The target was an FAD/FMN-containing dehydrogenase from Pseudomonadaceae.

Target sequence: MKFWTLLLLSLLPCWAMALEVGERLPPWTLLDQFDAPYSLNEDARILLVARDMGGAKLVNAALQGQPKGYLEGRKAVFLADIQRMPALIARMFALPSMRSYDYRVVLDREGRIAPNYGVADDSVLWLELDHQRVVAQHAFTDAAALKTALEQAQK

Starting minibinder sequence: SLSEEEWRRRADAYVREMIRLLEALYRRFRDPLTRAAIEQFKRHLEDVRAGRKGRSYLRDILDAYEFFLLQAPNFVARKERELAAQ

Modelled complex:
Amino acid sequence: MKFWTLLLLSLLPCWAMALEVGERLPPWTLLDQFDAPYSLNEDARILLVARDMGGAKLVNAALQGQPKGYLEGRKAVFLADIQRMPALIARMFALPSMRSYDYRVVLDREGRIAPNYGVADDSVLWLELDHQRVVAQHAFTDAAALKTALEQAQK
Amino acid sequence: SLSEEEWRRRADAYVREMIRLLEALYRRFRDPLTRAAIEQFKRHLEDVRAGRKGRSYLRDILDAYEFFLLQAPNFVARKERELAAQ
Repeated sequence: MKFWTLLLLSLLPCWAMALEVGERLPPWTLLDQFDAPYSLNEDARILLVARDMGGAKLVNAALQGQPKGYLEGRKAVFLADIQRMPALIARMFALPSMRSYDYRVVLDREGRIAPNYGVADDSVLWLELDHQRVVAQHAFTDAAALKTALEQAQK
Repeated sequence: SLSEEEWRRRADAYVREMIRLLEALYRRFRDPLTRAAIEQFKRHLEDVRAGRKGRSYLRDILDAYEFFLLQAPNFVARKERELAAQ
């Protein structure tokens, strides 16, 4: 196989995992860091998705110094896929840490939801929603850019 | 670039180091979750050696190990506060 053929194949998007604009998100319910349920609903306007620690660090940095209710005021929800973290490491360290955050973290502990959205490693996927339909999507790899986008995403 | 045998050997080493560090925490604090975590990583070690976990687990154990190093001081501080309050 020629090098260019391998490069072109590696650049093809994973179409089975990617969302399209106009697609209605399937309904789901997950627990947050306090074991309180959150259900995706028609009020959500922004869904931030991370699939690893790199993405979660971007969100944490973008929200540093912001008050409680900052995400809620923007009708934004943070979904973190932590399926790759061993469950007992999550219970010993991640959950206690996240309980000290000033923001809610909705947790996909088993990888049932977030993998379907096509979020990349070390990135934050930003889904803009209108009554659970995707109206735009963006990927962030820079915390300052994500912070600016959140600041501009007013009620 | 690393062979599959070399990647498996590195995963084995990281899981063993994770177990060693968790055992040190258990000796200090006797926390039941820490003991359960040690047993979980012992099963992961067996899975790596048996070939039931492959190269994708290497990324997973590396990420878990980095996170452990980042968060272990916070865990120690919490446990020390809990002991001092008794």

All structures and outcomes described here were computed with a model, so they are plausible predictions that no measurement has confirmed.

## Mutant 1: R59Y

Substituting R to Y at position 59 was predicted to be harmful. In the parent, the best design so far, R59 on helix 3 formed salt bridges with the target's D52 and D121, although it also lay near the target's positive R84. Y59 could not be placed reliably. Losing the charge that paired with the two aspartates was the likely cost, and the parent was kept.

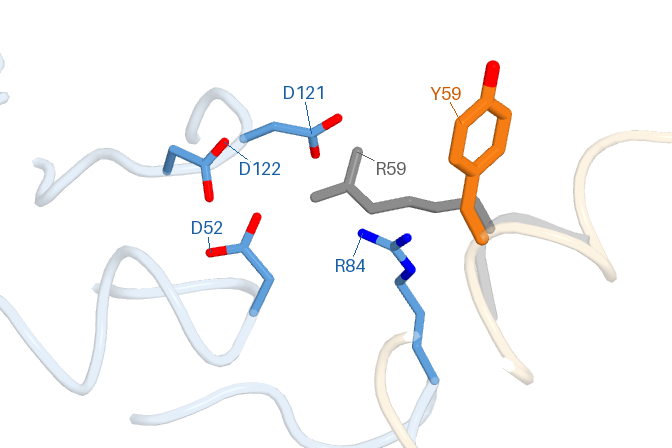
R to Y at position 59, with the old side chain in gray, the new one in orange and target residues D52, R84, D121 and D122 in blue. Each close-up shows one of several predicted models, with close polar atoms joined by dashes; the description keeps to bonds found in a majority of the models.

## Mutant 2: R59E

The model predicted R to E at position 59 to be harmful. The glutamate's placement was uncertain, but a negative side chain could not replace the arginine's salt bridges and would probably be repelled by the target's aspartates. R59 stayed.

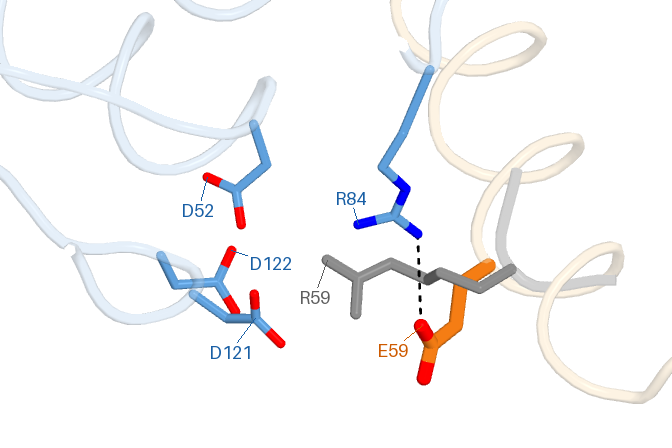
R to E at position 59, with target residues D52, R84, D121 and D122.

## Mutant 3: H44D

Changing H to D at position 44 was predicted to be harmless but no improvement. H44, on helix 2, rested against the target's P86, whereas D44 made no lasting contact. The binder's Q40 also left target L88, while its E66 gained contact with target M53. These shifts may have offset each other, and the parent was retained.

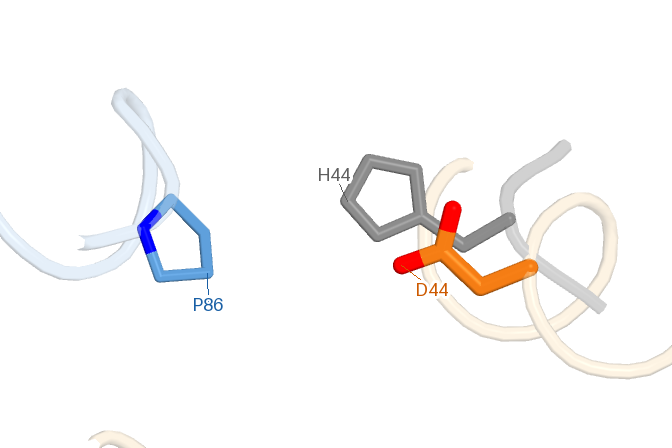
H to D at position 44, beside the target's P86.

## Mutant 4: R59K

R to K at position 59 was predicted to be very helpful. Arginine had bridged to the target's D52 and D121; lysine lay against both and formed salt bridges with D52 and D122, without the close approach to target R84. The binder's D63 also gained packing against target M53, though it came near the like charge of target D52. Lysine's compact charged tip probably suited this acidic cluster better than arginine's broad one. This mutant became the parent.

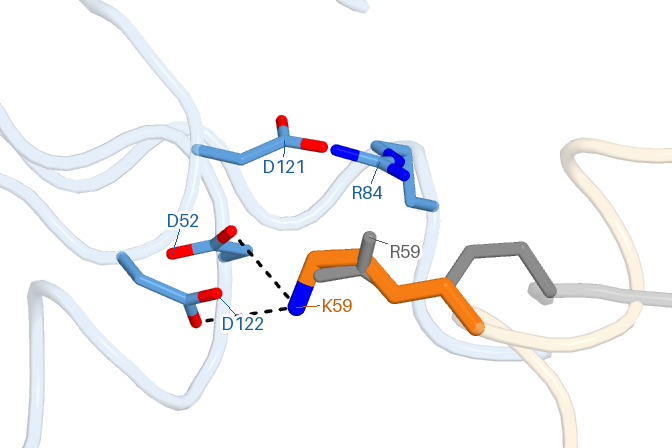
R to K at position 59, among target residues D52, R84, D121 and D122.

## Mutant 5: Q71V

A harmful effect was predicted for Q to V at position 71. Both side chains touched the target's F93, but farther along helix 3 the binder's R78 lost its hydrogen bond to the backbone of target M92 and its packing against target P96. The short, branched valine may have shifted how this end of the helix sat. Q71 was kept.

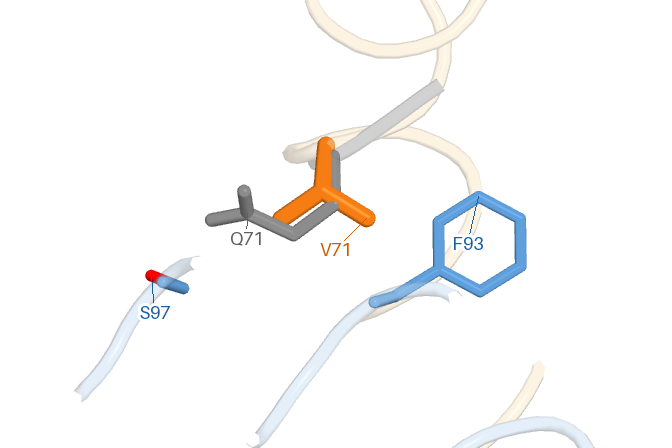
Q to V at position 71, with the target's F93 and S97.

## Mutant 6: F68A

The substitution F to A at position 68 was predicted to be very helpful. Alanine on helix 3 still touched the target's F93, and helix 1 gained contacts: the binder's L22 and L25 reached F93, and its M18 reached target I89. On helix 2, A36 and H44 lost their packing against target L88 and P86, respectively. The bulky ring had probably kept helix 1 from closing around F93. A68 joined K59 in the new parent.

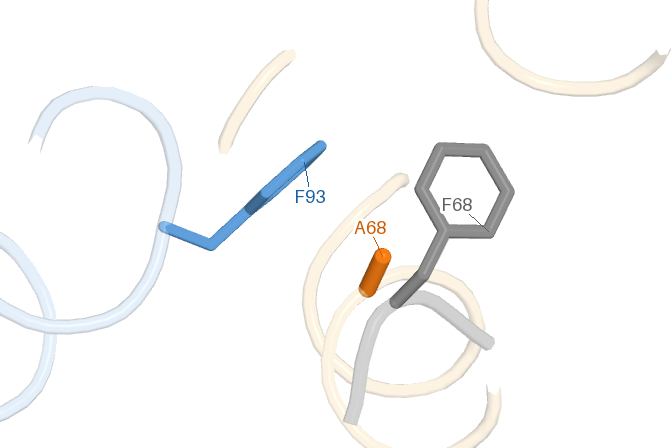
F to A at position 68, beside the target's F93.

## Mutant 7: L33F

With L to F at position 33, the predicted effect was neutral. L33, on helix 2, contacted the target's L88, R91 and M92. Phenylalanine kept L88 and R91 but not M92, and the binder's Q40 lost contact with L88. The site seemed to tolerate either hydrophobic residue, and leucine remained.

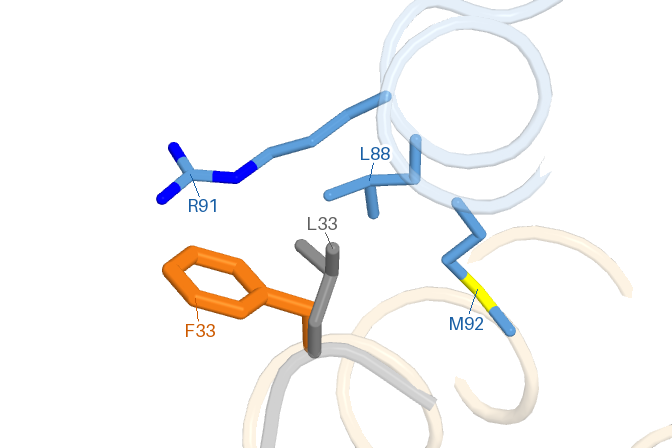
L to F at position 33, with target residues L88, R91 and M92.

## Mutant 8: D63V

D to V at position 63 was predicted to be harmful. D63, on helix 3, lay against the target's M53 and near its negative D52. Valine removed that repulsion but found no stable contact, and the binder's K59 lost its packing against target D52 and D121 and its salt bridge to target D122. The aspartate may have helped position the lysine one helical turn away, and it was kept.

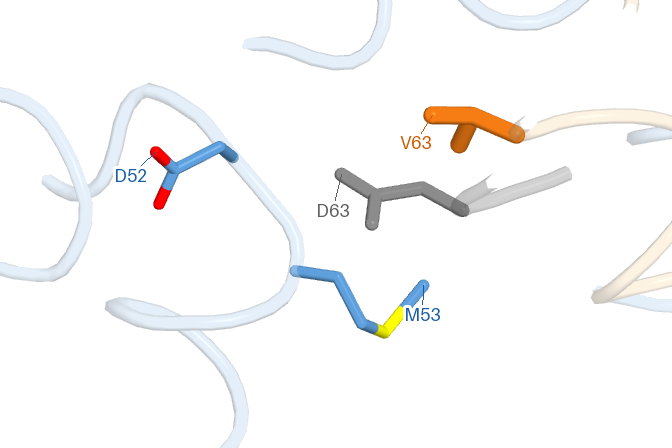
D to V at position 63, with the target's D52 and M53.

## Mutant 9: A68E

The prediction for A to E at position 68 was strongly harmful. Glutamate touched the target's F93 as alanine had, but the binder's L22 and L25 no longer did. It probably both crowded helix 1 and buried a charge among hydrophobic groups. The parent kept A68.

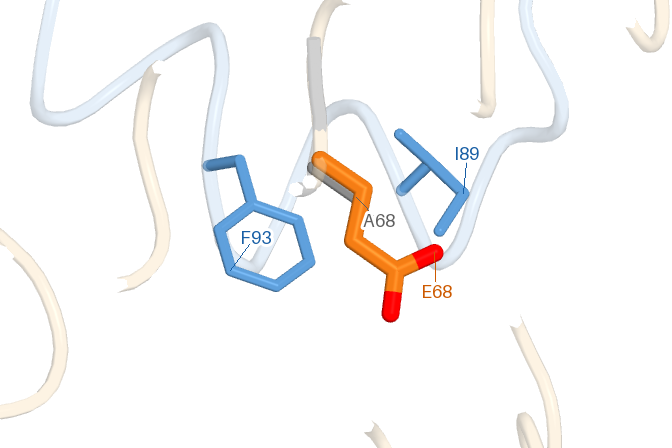
A to E at position 68, with the target's I89 and F93.

## Mutant 10: K59F

Exchanging K to F at position 59 was predicted to be harmful. In this parent, lysine contacted the target's D52, R84 and D121 and formed salt bridges with its D52 and D122. Phenylalanine only grazed R84. As with tyrosine and glutamate, the missing positive charge was the likely cause, and K59 stayed.

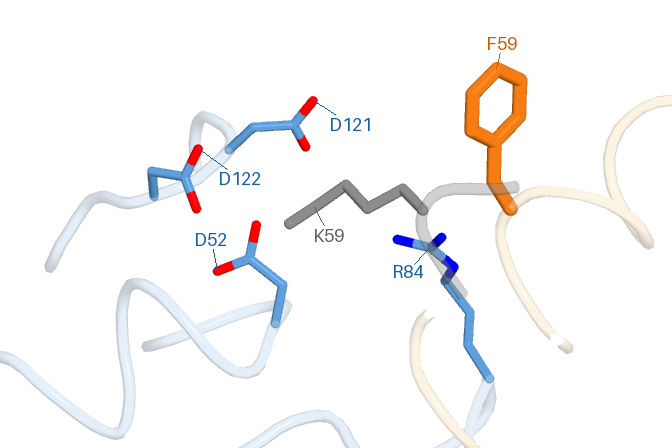
K to F at position 59, with target residues D52, R84, D121 and D122.

## Mutant 11: T34I

T to I at position 34 made little predicted difference. Threonine on helix 2 sat against the target's M92, while isoleucine only brushed it. The more hydrophobic side chain thus added no packing, and it was not adopted.

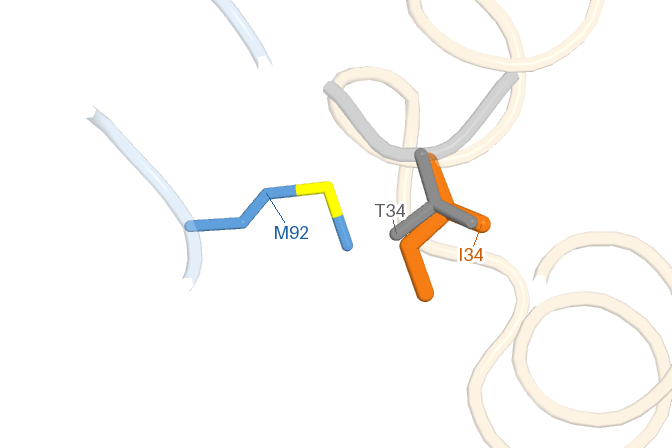
T to I at position 34, beside the target's M92.

## Mutant 12: A36Y

The model found A to Y at position 36 harmless, with no gain. Both residues made only glancing contact with the target's L88. This helix 2 position probably lay at the rim, where a ring had room but little to grip. The parent was unchanged.

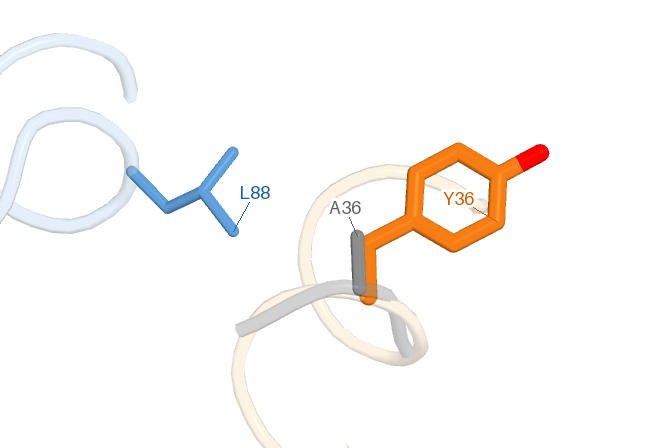
A to Y at position 36, beside the target's L88.

## Mutant 13: F41M

F to M at position 41 was predicted to be helpful. Methionine kept the phenylalanine's contacts with the target's P86 and I89, while its helix 2 neighbors rearranged. The binder's Q40 and H44 gained packing against P86, and Q40 formed a hydrogen bond to the backbone of target L88, although the binder's L33 and A37 lost contact with L88. A slimmer, flexible side chain may have let the helix settle nearer P86. M41 was carried forward.

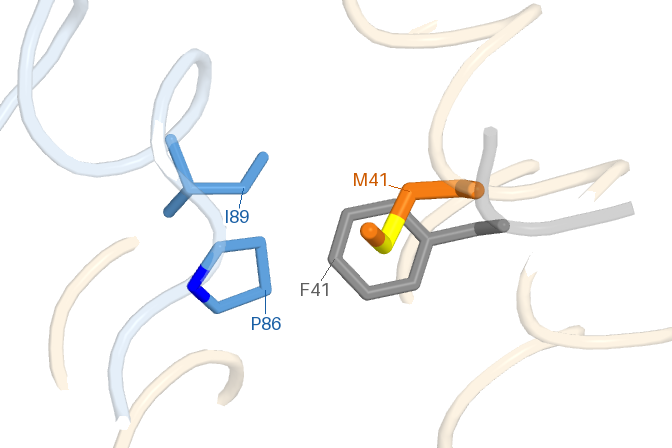
F to M at position 41, with the target's P86 and I89.

## Mutant 14: L25I

A neutral outcome was predicted for L to I at position 25. Both isomers reached from helix 1 to the target's F93, suggesting that the exact branching mattered little here. L25 was retained.

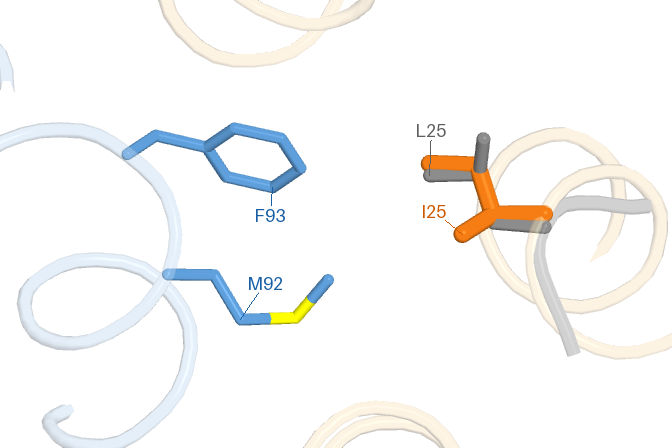
L to I at position 25, with the target's M92 and F93.

## Mutant 15: A68F

Reverting A to F at position 68 was predicted to be harmful. Either residue contacted the target's F93, but with the ring restored the binder's L25 lost that contact. The binder's A64 gained packing against target P86, and its D63 came near the like charge of target D52. The result supported the idea that bulk here obstructed helix 1, and A68 stayed.

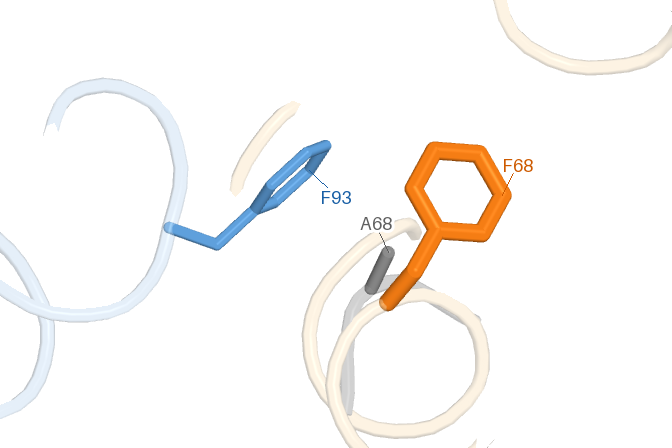
A to F at position 68, beside the target's F93.

## Mutant 16: M41W

M to W at position 41 was predicted to be very harmful. Tryptophan kept methionine's contact with the target's I89 but not P86. The binder's Q40 and H44 also left P86, and Q40 lost its hydrogen bond to target L88. Binder A37 and A64 gained contacts with L88 and P86, respectively, while K59 approached the target's positive R84. The large indole probably pushed this part of helix 2 away, and the substitution was dropped.

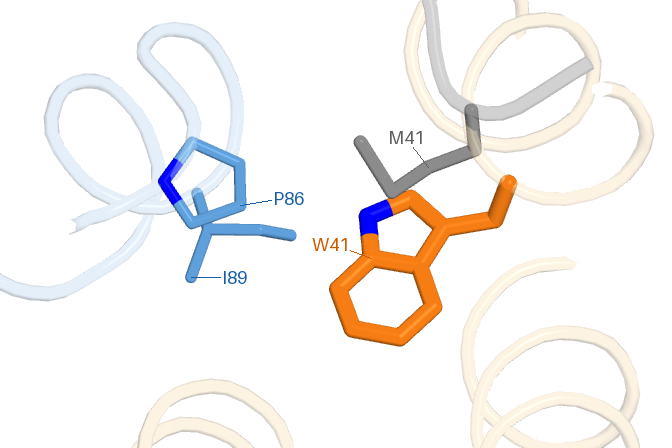
M to W at position 41, with the target's P86 and I89.

## The final design and what the target favored

The best design was mutant 13, which combined M41, K59 and A68. It was predicted to be far better than the start, and its interface was modelled with confidence.

Final sequence: SLSEEEWRRRADAYVREMIRLLEALYRRFRDPLTRAAIEQMKRHLEDVRAGRKGRSYLKDILDAYEFALLQAPNFVARKERELAAQ

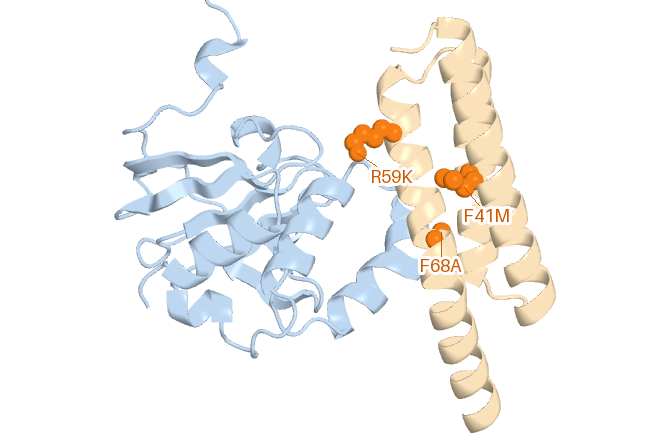
The final complex, with the target in pale blue, the binder in pale orange and the side chains that differ from the start as orange spheres.

The predictions favored a largely hydrophobic surface around the target's I89, M92 and F93, supplied by the binder's M18, L22, L25, F67 and F75. Within it, a small alanine was preferred at position 68, and a flexible methionine at position 41 beside the target's P86. At the target's acidic D52, D121 and D122, they favored a positive charge at binder position 59, lysine above arginine. The binder's D60 paired with target R84, and its Q40 and R78 formed hydrogen bonds to the target's backbone, though these positions were never varied.

The predictions argued against aromatic or acidic residues at positions 59 and 68, large rings at 41, and valine in place of D63 or Q71, each of which appeared to support another binder residue's contacts. The substitutions tried at positions 25, 33, 34, 36 and 44 were tolerated but offered no predicted benefit.